# Redesigning a Helical Minibinder against an Integrase Catalytic Domain

The starting design, a 78-residue minibinder, laid two helices against an integrase catalytic domain-containing protein from Xanthomonadaceae.

Target: MTEPDTAWASDFTFIRTHEGWMYLAVVIDLFSRQVVGWAMRDRADTELVVQALLSAVWRRKPNAGCLVHSDQGSVYTSDDWQSFLASHGLVCSMSRRGNCHDNAPMESFFGLLKRERIRRRIYPTKDAARAEVFDYIEMFYNPNRRHGSTGDLSPVEFERRYAQRGS

Starting design: NKKDSEEEIKPLKIFISHLKRMIKNLKSRIKYFKELSKNNGGDPEIEKEIKFYEELLEDFSEEFEEIKKELEEYEKKQ

Predicted structure:
């Protein structure tokens, strides 16, 4: 990818709490590795992934034609998911078979979240898990977590430098 | 009770499917970087990438086994 908001990946994971499981869906920009949208629910359903994508669309306001890569699980194959993509001018990559390298930012993000913040914790409540995820994504990962793949820059800083060069 | 078990089972099956895909992709990526490392005489940066992906693979594999075990417990309750 050579610029932001041309291709996104979406996937989800779940987090243990003493009140039950929480499910975290994220949308990651494949240029900068930024999490551009996310949502948490206590069900792994279409609404979960739609809410994550809606937050990304609201935050980024991508041009028509932005690709959204997802796996072929039942949540991402639903008519509701595909209708939502179409209504916002997004293009489903699943019909072209997402390639395995497009999922590397997602695998890295979930792996880092688990190693750096969640580890083996079982959070006391669903709200506690939500607060931890918010802090990790918005207060650490996006603004401050440096990556070798982006020249030792955080996702936010990488996009900022791209925007400065383009102006 | 049976309906409660089914509501717990369906999300676990979906998550197992996603974990399987992540594990498969990581294994392929590790093979790719190991070949790259052989061709480049053990470049330290390539070796760091291999170690990172191997740690992720271990983490996802452990999670996969935990989720499978939990699914099996719910299926026994049927």
């Amino acid at each position: 990818m050579t610029e932001p908001d041309t291709a996104w990946a979406s996937d989800f994971t779940f987090i243990r709490t003493h009140e039950g499981w929480m499910y975290l869906a994220v949308v990651i920009d494949l240029f900068s590795r930024q999490v551009v949208g996310w949502a948490m629910r206590d069900r792994a359903d279409t609404e979960l992934v739609v809410q994550a994508l809606l937050s990304a669309v609201w935050r980024r306001k991508p041009n028509a034609g932005c690709l959204v890569h997802s796996d072929q699980g039942s949540v991402y194959t639903s008519d509701d998911w595909q209708s939502f993509l179409a209504s916002h001018g997004l293009v489903c990559s699943m019909s072209r078979r997402g390639n395995c390298h497009d999922n590397a930012p997602m695998e890295s993000f979930f792996g880092l979240l688990k190693r750096e913040r969640i580890r083996r914790r079982i959070y006391p409540t669903k709200d506690a898990a939500r607060a931890e995820v918010f802090d990790y994504i918005e207060m650490f990962y996006n603004p401050n977590r440096r990556h070798g793949s982006t020249g030792d820059l955080s996702p936010v800083e990488f996009e900022r430098r791209y925007a400065q060069r383009g102006s | 009770n049976k309906k409660d078990s089914e509501e717990e089972i369906k999300p676990l099956k979906i998550f197992i499917s996603h974990l399987k895909r992540m594990i498969k992709n990581l294994k392929s990526r590790i093979k790719y970087f190991k070949e790259l490392s052989k061709n480049n005489g053990g470049d330290p940066e390539i070796e760091k990438e291999i170690k990172f992906y191997e740690e992720l693979l271990e983490d996802f594999s452990e999670e996969f086994e935990e989720i499978k075990k939990e699914l099996e417990e719910y299926e026994k309750k049927q």

The binder's first helix ran from the target's strand residues Phe12 and Phe14, past Asp71, to Cys100 and Glu107. Its second helix covered the target's Phe110, Gly111 and Leu112 and formed salt bridges with Lys114, Arg115 and Arg16.

Every structure and binding effect described here was computed rather than measured. Each step applied one or more swaps to the best design so far, the incumbent.

## Step 1: Arg21Gly, Leu26Tyr and Glu63Asp

With these swaps, the design was predicted to be a much weaker binder. Arg21 had paired with the target's Asp71, and Glu63 with its Lys114, while Leu26 only grazed the target. Glycine removed one charge and aspartate shortened the other's reach, but no reliable pose emerged to show which mattered.

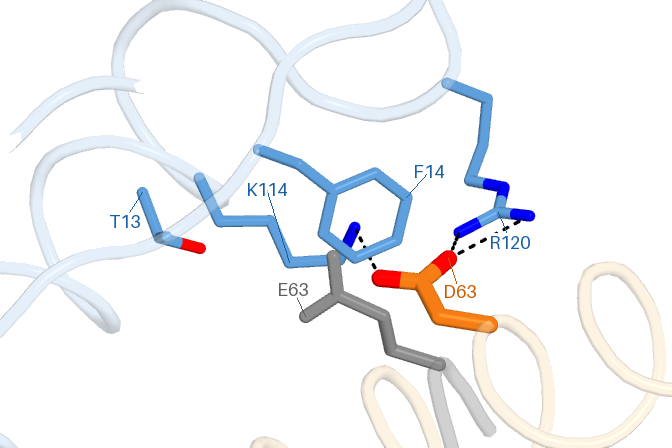
Glu63Asp near the target's Lys114 and Arg120, with the old side chain gray, the new one orange and target residues blue. Each close-up shows one of several predicted models, with close polar atoms joined by dashes; a bond that most other predictions lack is treated as absent in the text.

## Step 2: Leu12Arg, Arg29Lys and Leu56Gly

The model indicated that this trio greatly weakened the interface. Leu12 had been peripheral, Arg29 had bonded to the target's Glu107 and Cys100 backbone, and Leu56 had covered its Gly111. The variant could not be placed confidently, though stripping away Leu56's side chain plausibly left a gap.

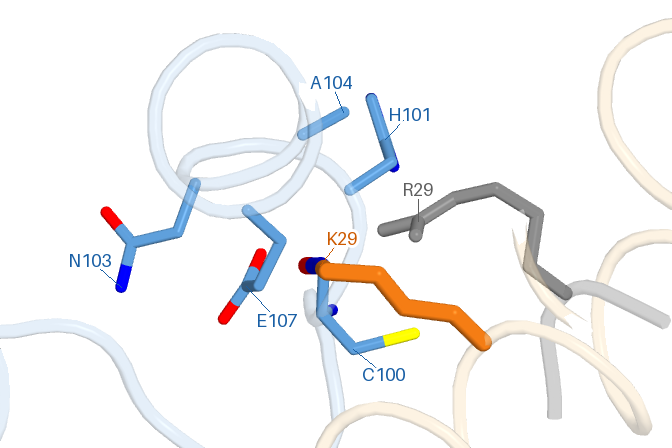
Arg29Lys beside the target's Cys100, Ala104 and Glu107.

## Step 3: His18Val, Arg21His and Arg29Tyr

With these three swaps, expected affinity fell sharply. His18 and Arg21 had both engaged the target's Asp71, and Arg29 its Glu107. Several polar contacts were disturbed at once, and the uncertain pose singled out none.

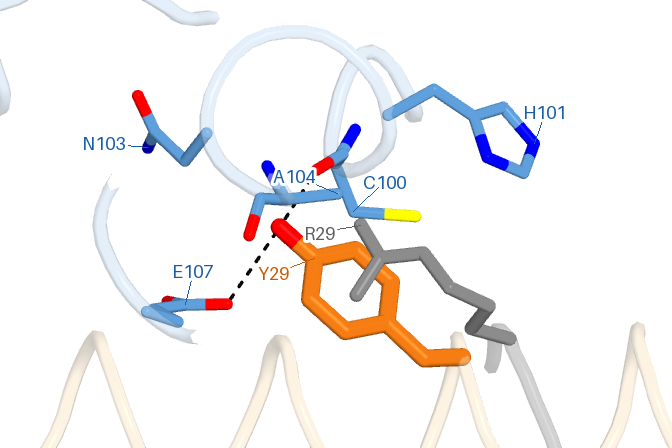
Arg29Tyr beside the target's Cys100, Ala104 and Glu107.

## Step 4: Asn25Gln

Against the incumbent, Asn25Gln likely lost on predicted binding. Asn25 had rested on the target's Cys100 and hydrogen-bonded to Glu107. Glutamine carries the same amide one carbon farther out, so length may have mattered, although no dependable pose confirmed this.

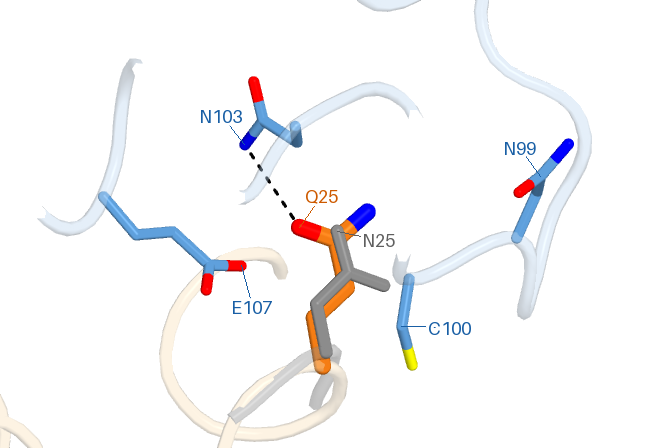
Asn25Gln near the target's Cys100 and Glu107.

## Step 5: Leu12Val, Arg21Gln and Glu55Asp

This variant was predicted to bind far more weakly, and its placement was unresolved. Leu12 had made little contact. Glutamine could not reproduce Arg21's salt bridge to the target's Asp71, and aspartate may have fallen short of Glu55's partner, the target's Arg115.

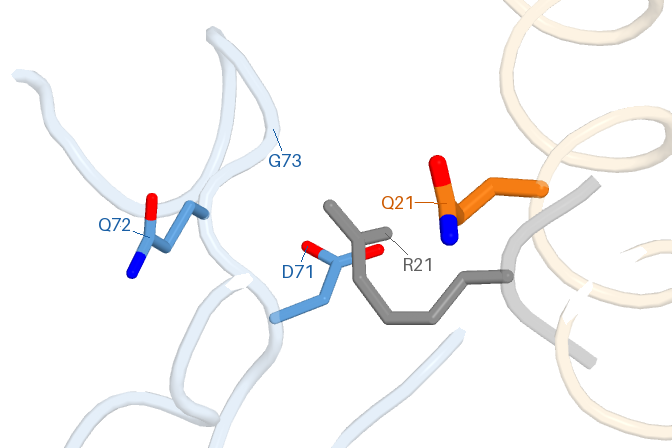
Arg21Gln near the target's Asp71.

## Step 6: Leu56Lys

In the model, Leu56Lys alone severely weakened the interface, leaving no trustworthy pose. Glycine has no side chain, so the target's Gly111 offered exposed helix surface for leucine to cover. Lysine probably brought an unwelcome charge there, close to the target's positive Arg115.

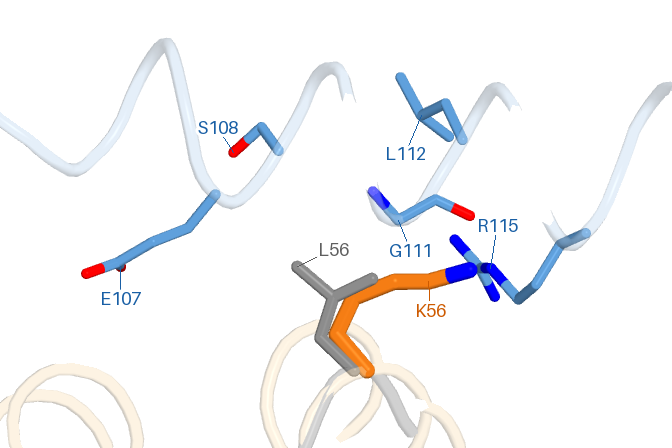
Leu56Lys, laid onto the earlier design's pose, near the target's Gly111 and Arg115.

## Step 7: Met22His, Leu56Asp and Phe60Gln

After these swaps, affinity was expected to decrease. Met22, Leu56 and Phe60 had together covered the target's Phe110 and Gly111. Polar replacements presumably suited this nonpolar patch poorly, but the variant's contacts remained uncertain.

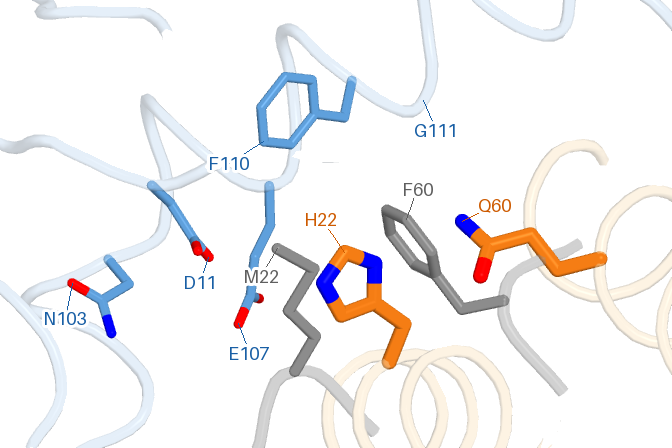
Met22His and Phe60Gln around the target's Glu107, Phe110 and Gly111.

## Step 8: Arg21Leu

Arg21Leu likely trailed the incumbent in modelled binding, and gave no convincing pose. Leucine could pack but could not pair with the target's Asp71. Since the earlier glycine, histidine and glutamine also lacked a firm positive charge, this isolated swap suggested that the charge was useful.

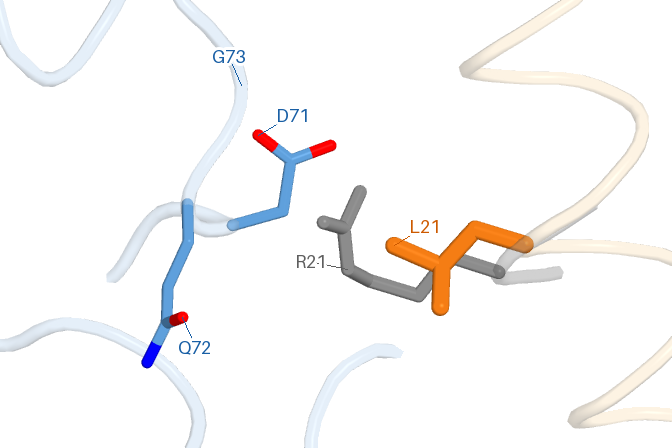
Arg21Leu near the target's Asp71.

## Step 9: Phe60Trp

The Phe60Trp variant was a weaker predicted binder. Phe60 had lain against the target's Phe110 and Gly111. Tryptophan kept the aromatic character but may have been too bulky, an inference with no settled pose to support it.

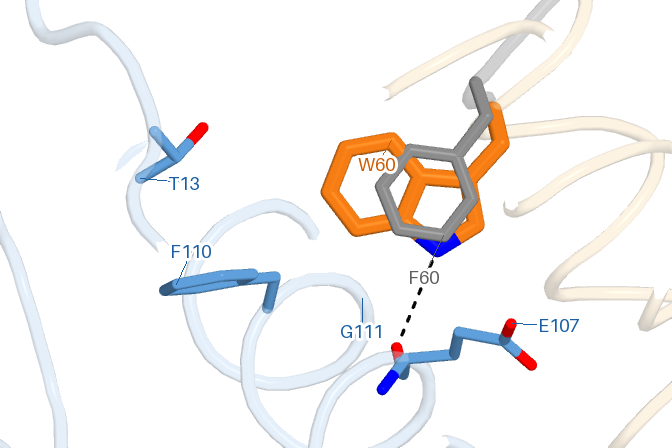
Phe60Trp beside the target's Phe110 and Gly111.

## Step 10: Leu26His, Arg29Met and Leu56Tyr

The model had this combination weakening the interface greatly. Leu26 had only brushed the target's Glu107, where Arg29 had made a salt bridge. Tyrosine may have crowded the target's Gly111, previously covered by Leu56, but the pose was too doubtful to assign blame. The starting design remained the incumbent.

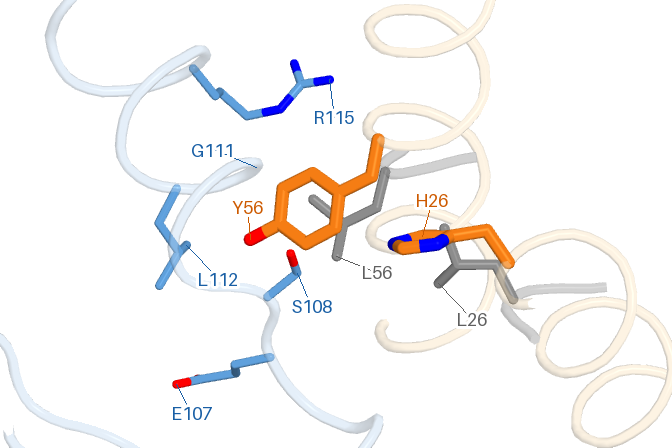
Leu56Tyr and Leu26His near the target's Glu107 and Gly111.

## Step 11: Ile14Phe

With Ile14Phe, expected affinity increased. Isoleucine had packed on the target's Phe12 and Val75, whereas phenylalanine reached its Phe12, Phe14 and Ala44. The broader ring probably suited this aromatic patch, and the binder's Leu12 also gained contact with the target's Trp21. This variant became the incumbent.

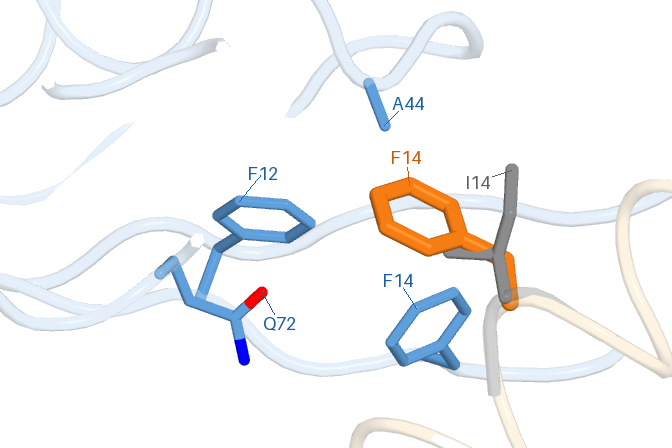
Ile14Phe, with the two designs superimposed, among the target's Phe12, Phe14 and Ala44.

## Step 12: Pro11Thr, Met22Arg and Ser28Glu

Against the incumbent, this set likely won on predicted binding. Arg22 kept methionine's packing on the target's Glu107 and Phe110, adding a salt bridge to Asp11 and a hydrogen bond to the Phe12 backbone. Thr11 touched the target's Trp21 more lightly than proline had, and Glu28, like serine, rested on its Cys100.

Arginine's long stem and charged tip offered a plausible explanation, but the swap was never tested alone. All three were carried forward.

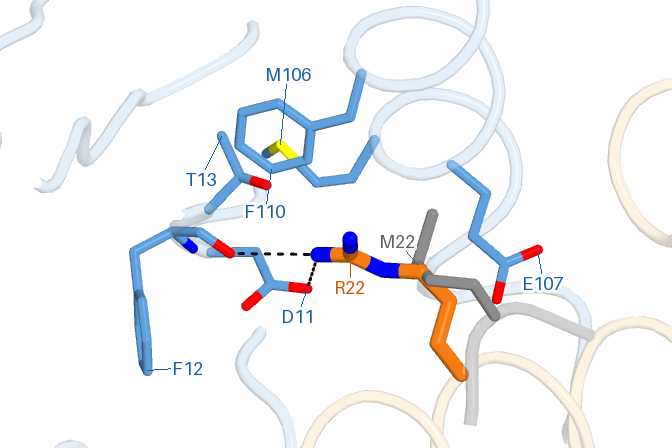
Met22Arg among the target's Asp11, Phe12, Glu107 and Phe110.

## Step 13: Leu19Val, Glu55Asp and Phe60Met

This variant was computed to be a far weaker binder, with no clear pose. Leu19 had packed on the target's Phe14, Glu55 had bonded to its Arg115, and Phe60 had covered its Gly111. Each replacement was smaller, so several contacts may have loosened together.

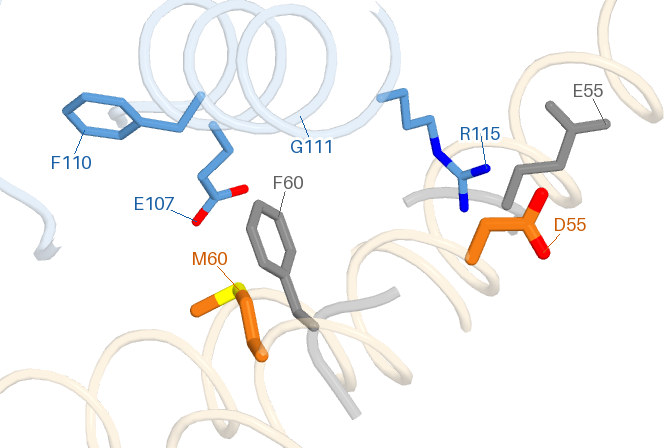
Glu55Asp and Phe60Met near the target's Gly111 and Arg115.

## Step 14: Phe15Trp and Phe33Met

According to the model, this pair weakened the interface. Trp15 kept phenylalanine's contacts with the target's Phe14 and Trp21 but lost Tyr23, and Met33 gave up a faint contact with its His101. The binder's Thr11 and Leu12 gained packing, while Leu19 and Arg22 lost some. The larger ring may have shifted the helix, and both swaps were discarded.

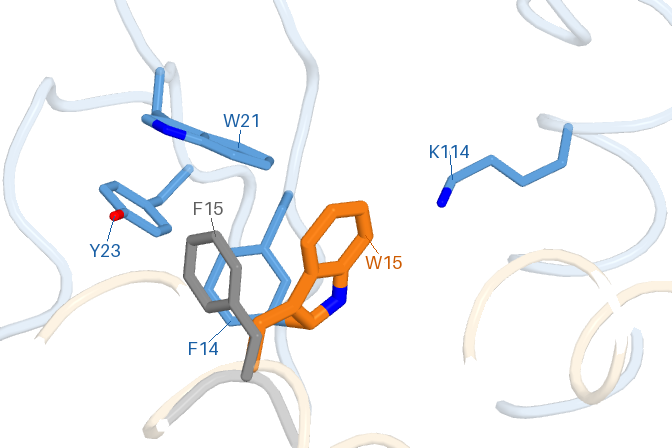
Phe15Trp beside the target's Phe14, Trp21 and Tyr23.

## Step 15: His18Leu

With His18Leu, affinity was expected to rise. In the incumbent, histidine had hydrogen-bonded to the target's Asp11 and Phe12 backbone. Leucine gave up those bonds and packed on its Phe14. The binder's Arg21 gained a salt bridge to the target's Asp11, although Glu55 lost its bridge to Arg115.

A nonpolar side chain apparently suited this aromatic neighborhood. The valine in step 3 was shorter and came with other swaps, so it offered no clean comparison. Leu18 was kept.

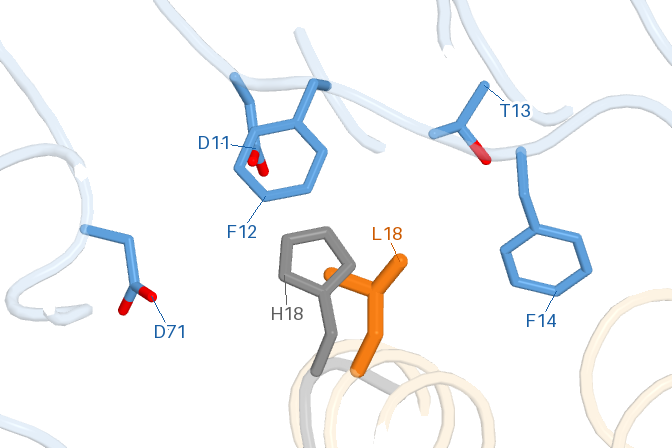
His18Leu near the target's Asp11, Phe12 and Phe14.

## Step 16: Phe15Val and Arg29Ile

This pair likely beat the incumbent on predicted binding. Val15 still touched the target's Phe14 and Trp21, while the binder's Phe14 took over the contact with Tyr23. Ile29 traded arginine's hydrogen bond and salt bridge for packing on the target's Asn103, Ala104 and Glu107.

Charge at position 29 therefore seemed dispensable here, and earlier losses involving that position may have reflected side-chain shape or the accompanying swaps. Both swaps were kept, though neither could be credited alone.

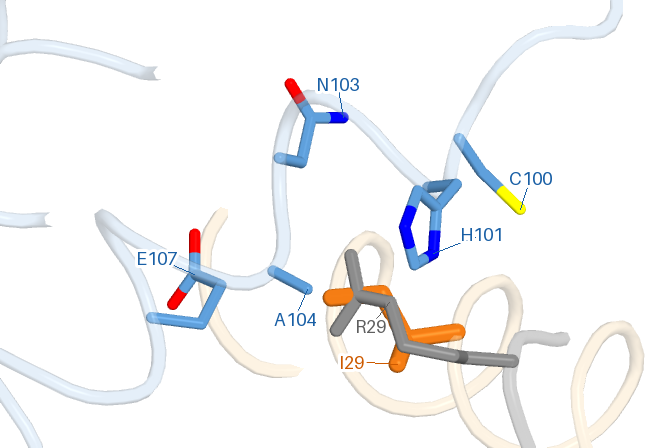
Arg29Ile beside the target's Asn103, Ala104 and Glu107.

## The final design

The best design combined Pro11Thr, Ile14Phe, Phe15Val, His18Leu, Met22Arg, Ser28Glu and Arg29Ile, all in the first helix. It had a confidently modelled interface and was predicted to bind far better than the start.

Final design: NKKDSEEEIKTLKFVISLLKRRIKNLKEIIKYFKELSKNNGGDPEIEKEIKFYEELLEDFSEEFEEIKKELEEYEKKQ

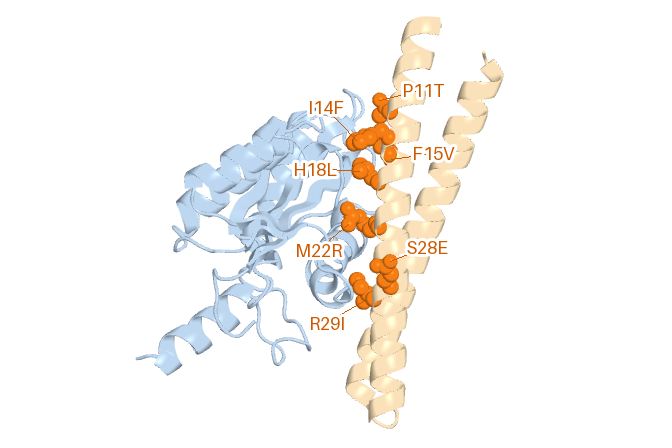
The final complex, with the target pale blue, the binder pale orange and the changed side chains as orange spheres.

## What this target wants from a binder

The predictions favored nonpolar packing on the target's aromatic strands, with phenylalanine at binder position 14 and leucine at 18, each supported by a single swap. Valine at 15, arginine at 22 and isoleucine at 29 were favored only within groups. Near the target's Asp71, Asp11 and Glu107, the preferred binder residues were Arg21, Arg22 and the short amide of Asn25.

On the second helix, the predictions favored keeping Leu56 and Phe60 over the target's Gly111 and Phe110, flanked by Glu55, Asp59 and Glu63 facing its Arg115 and Lys114. The clearest things to avoid were lysine at 56, tryptophan at 60, glutamine at 25 and an uncharged residue at 21. Shortening Glu55 or Glu63 also accompanied predicted losses, though only alongside other swaps.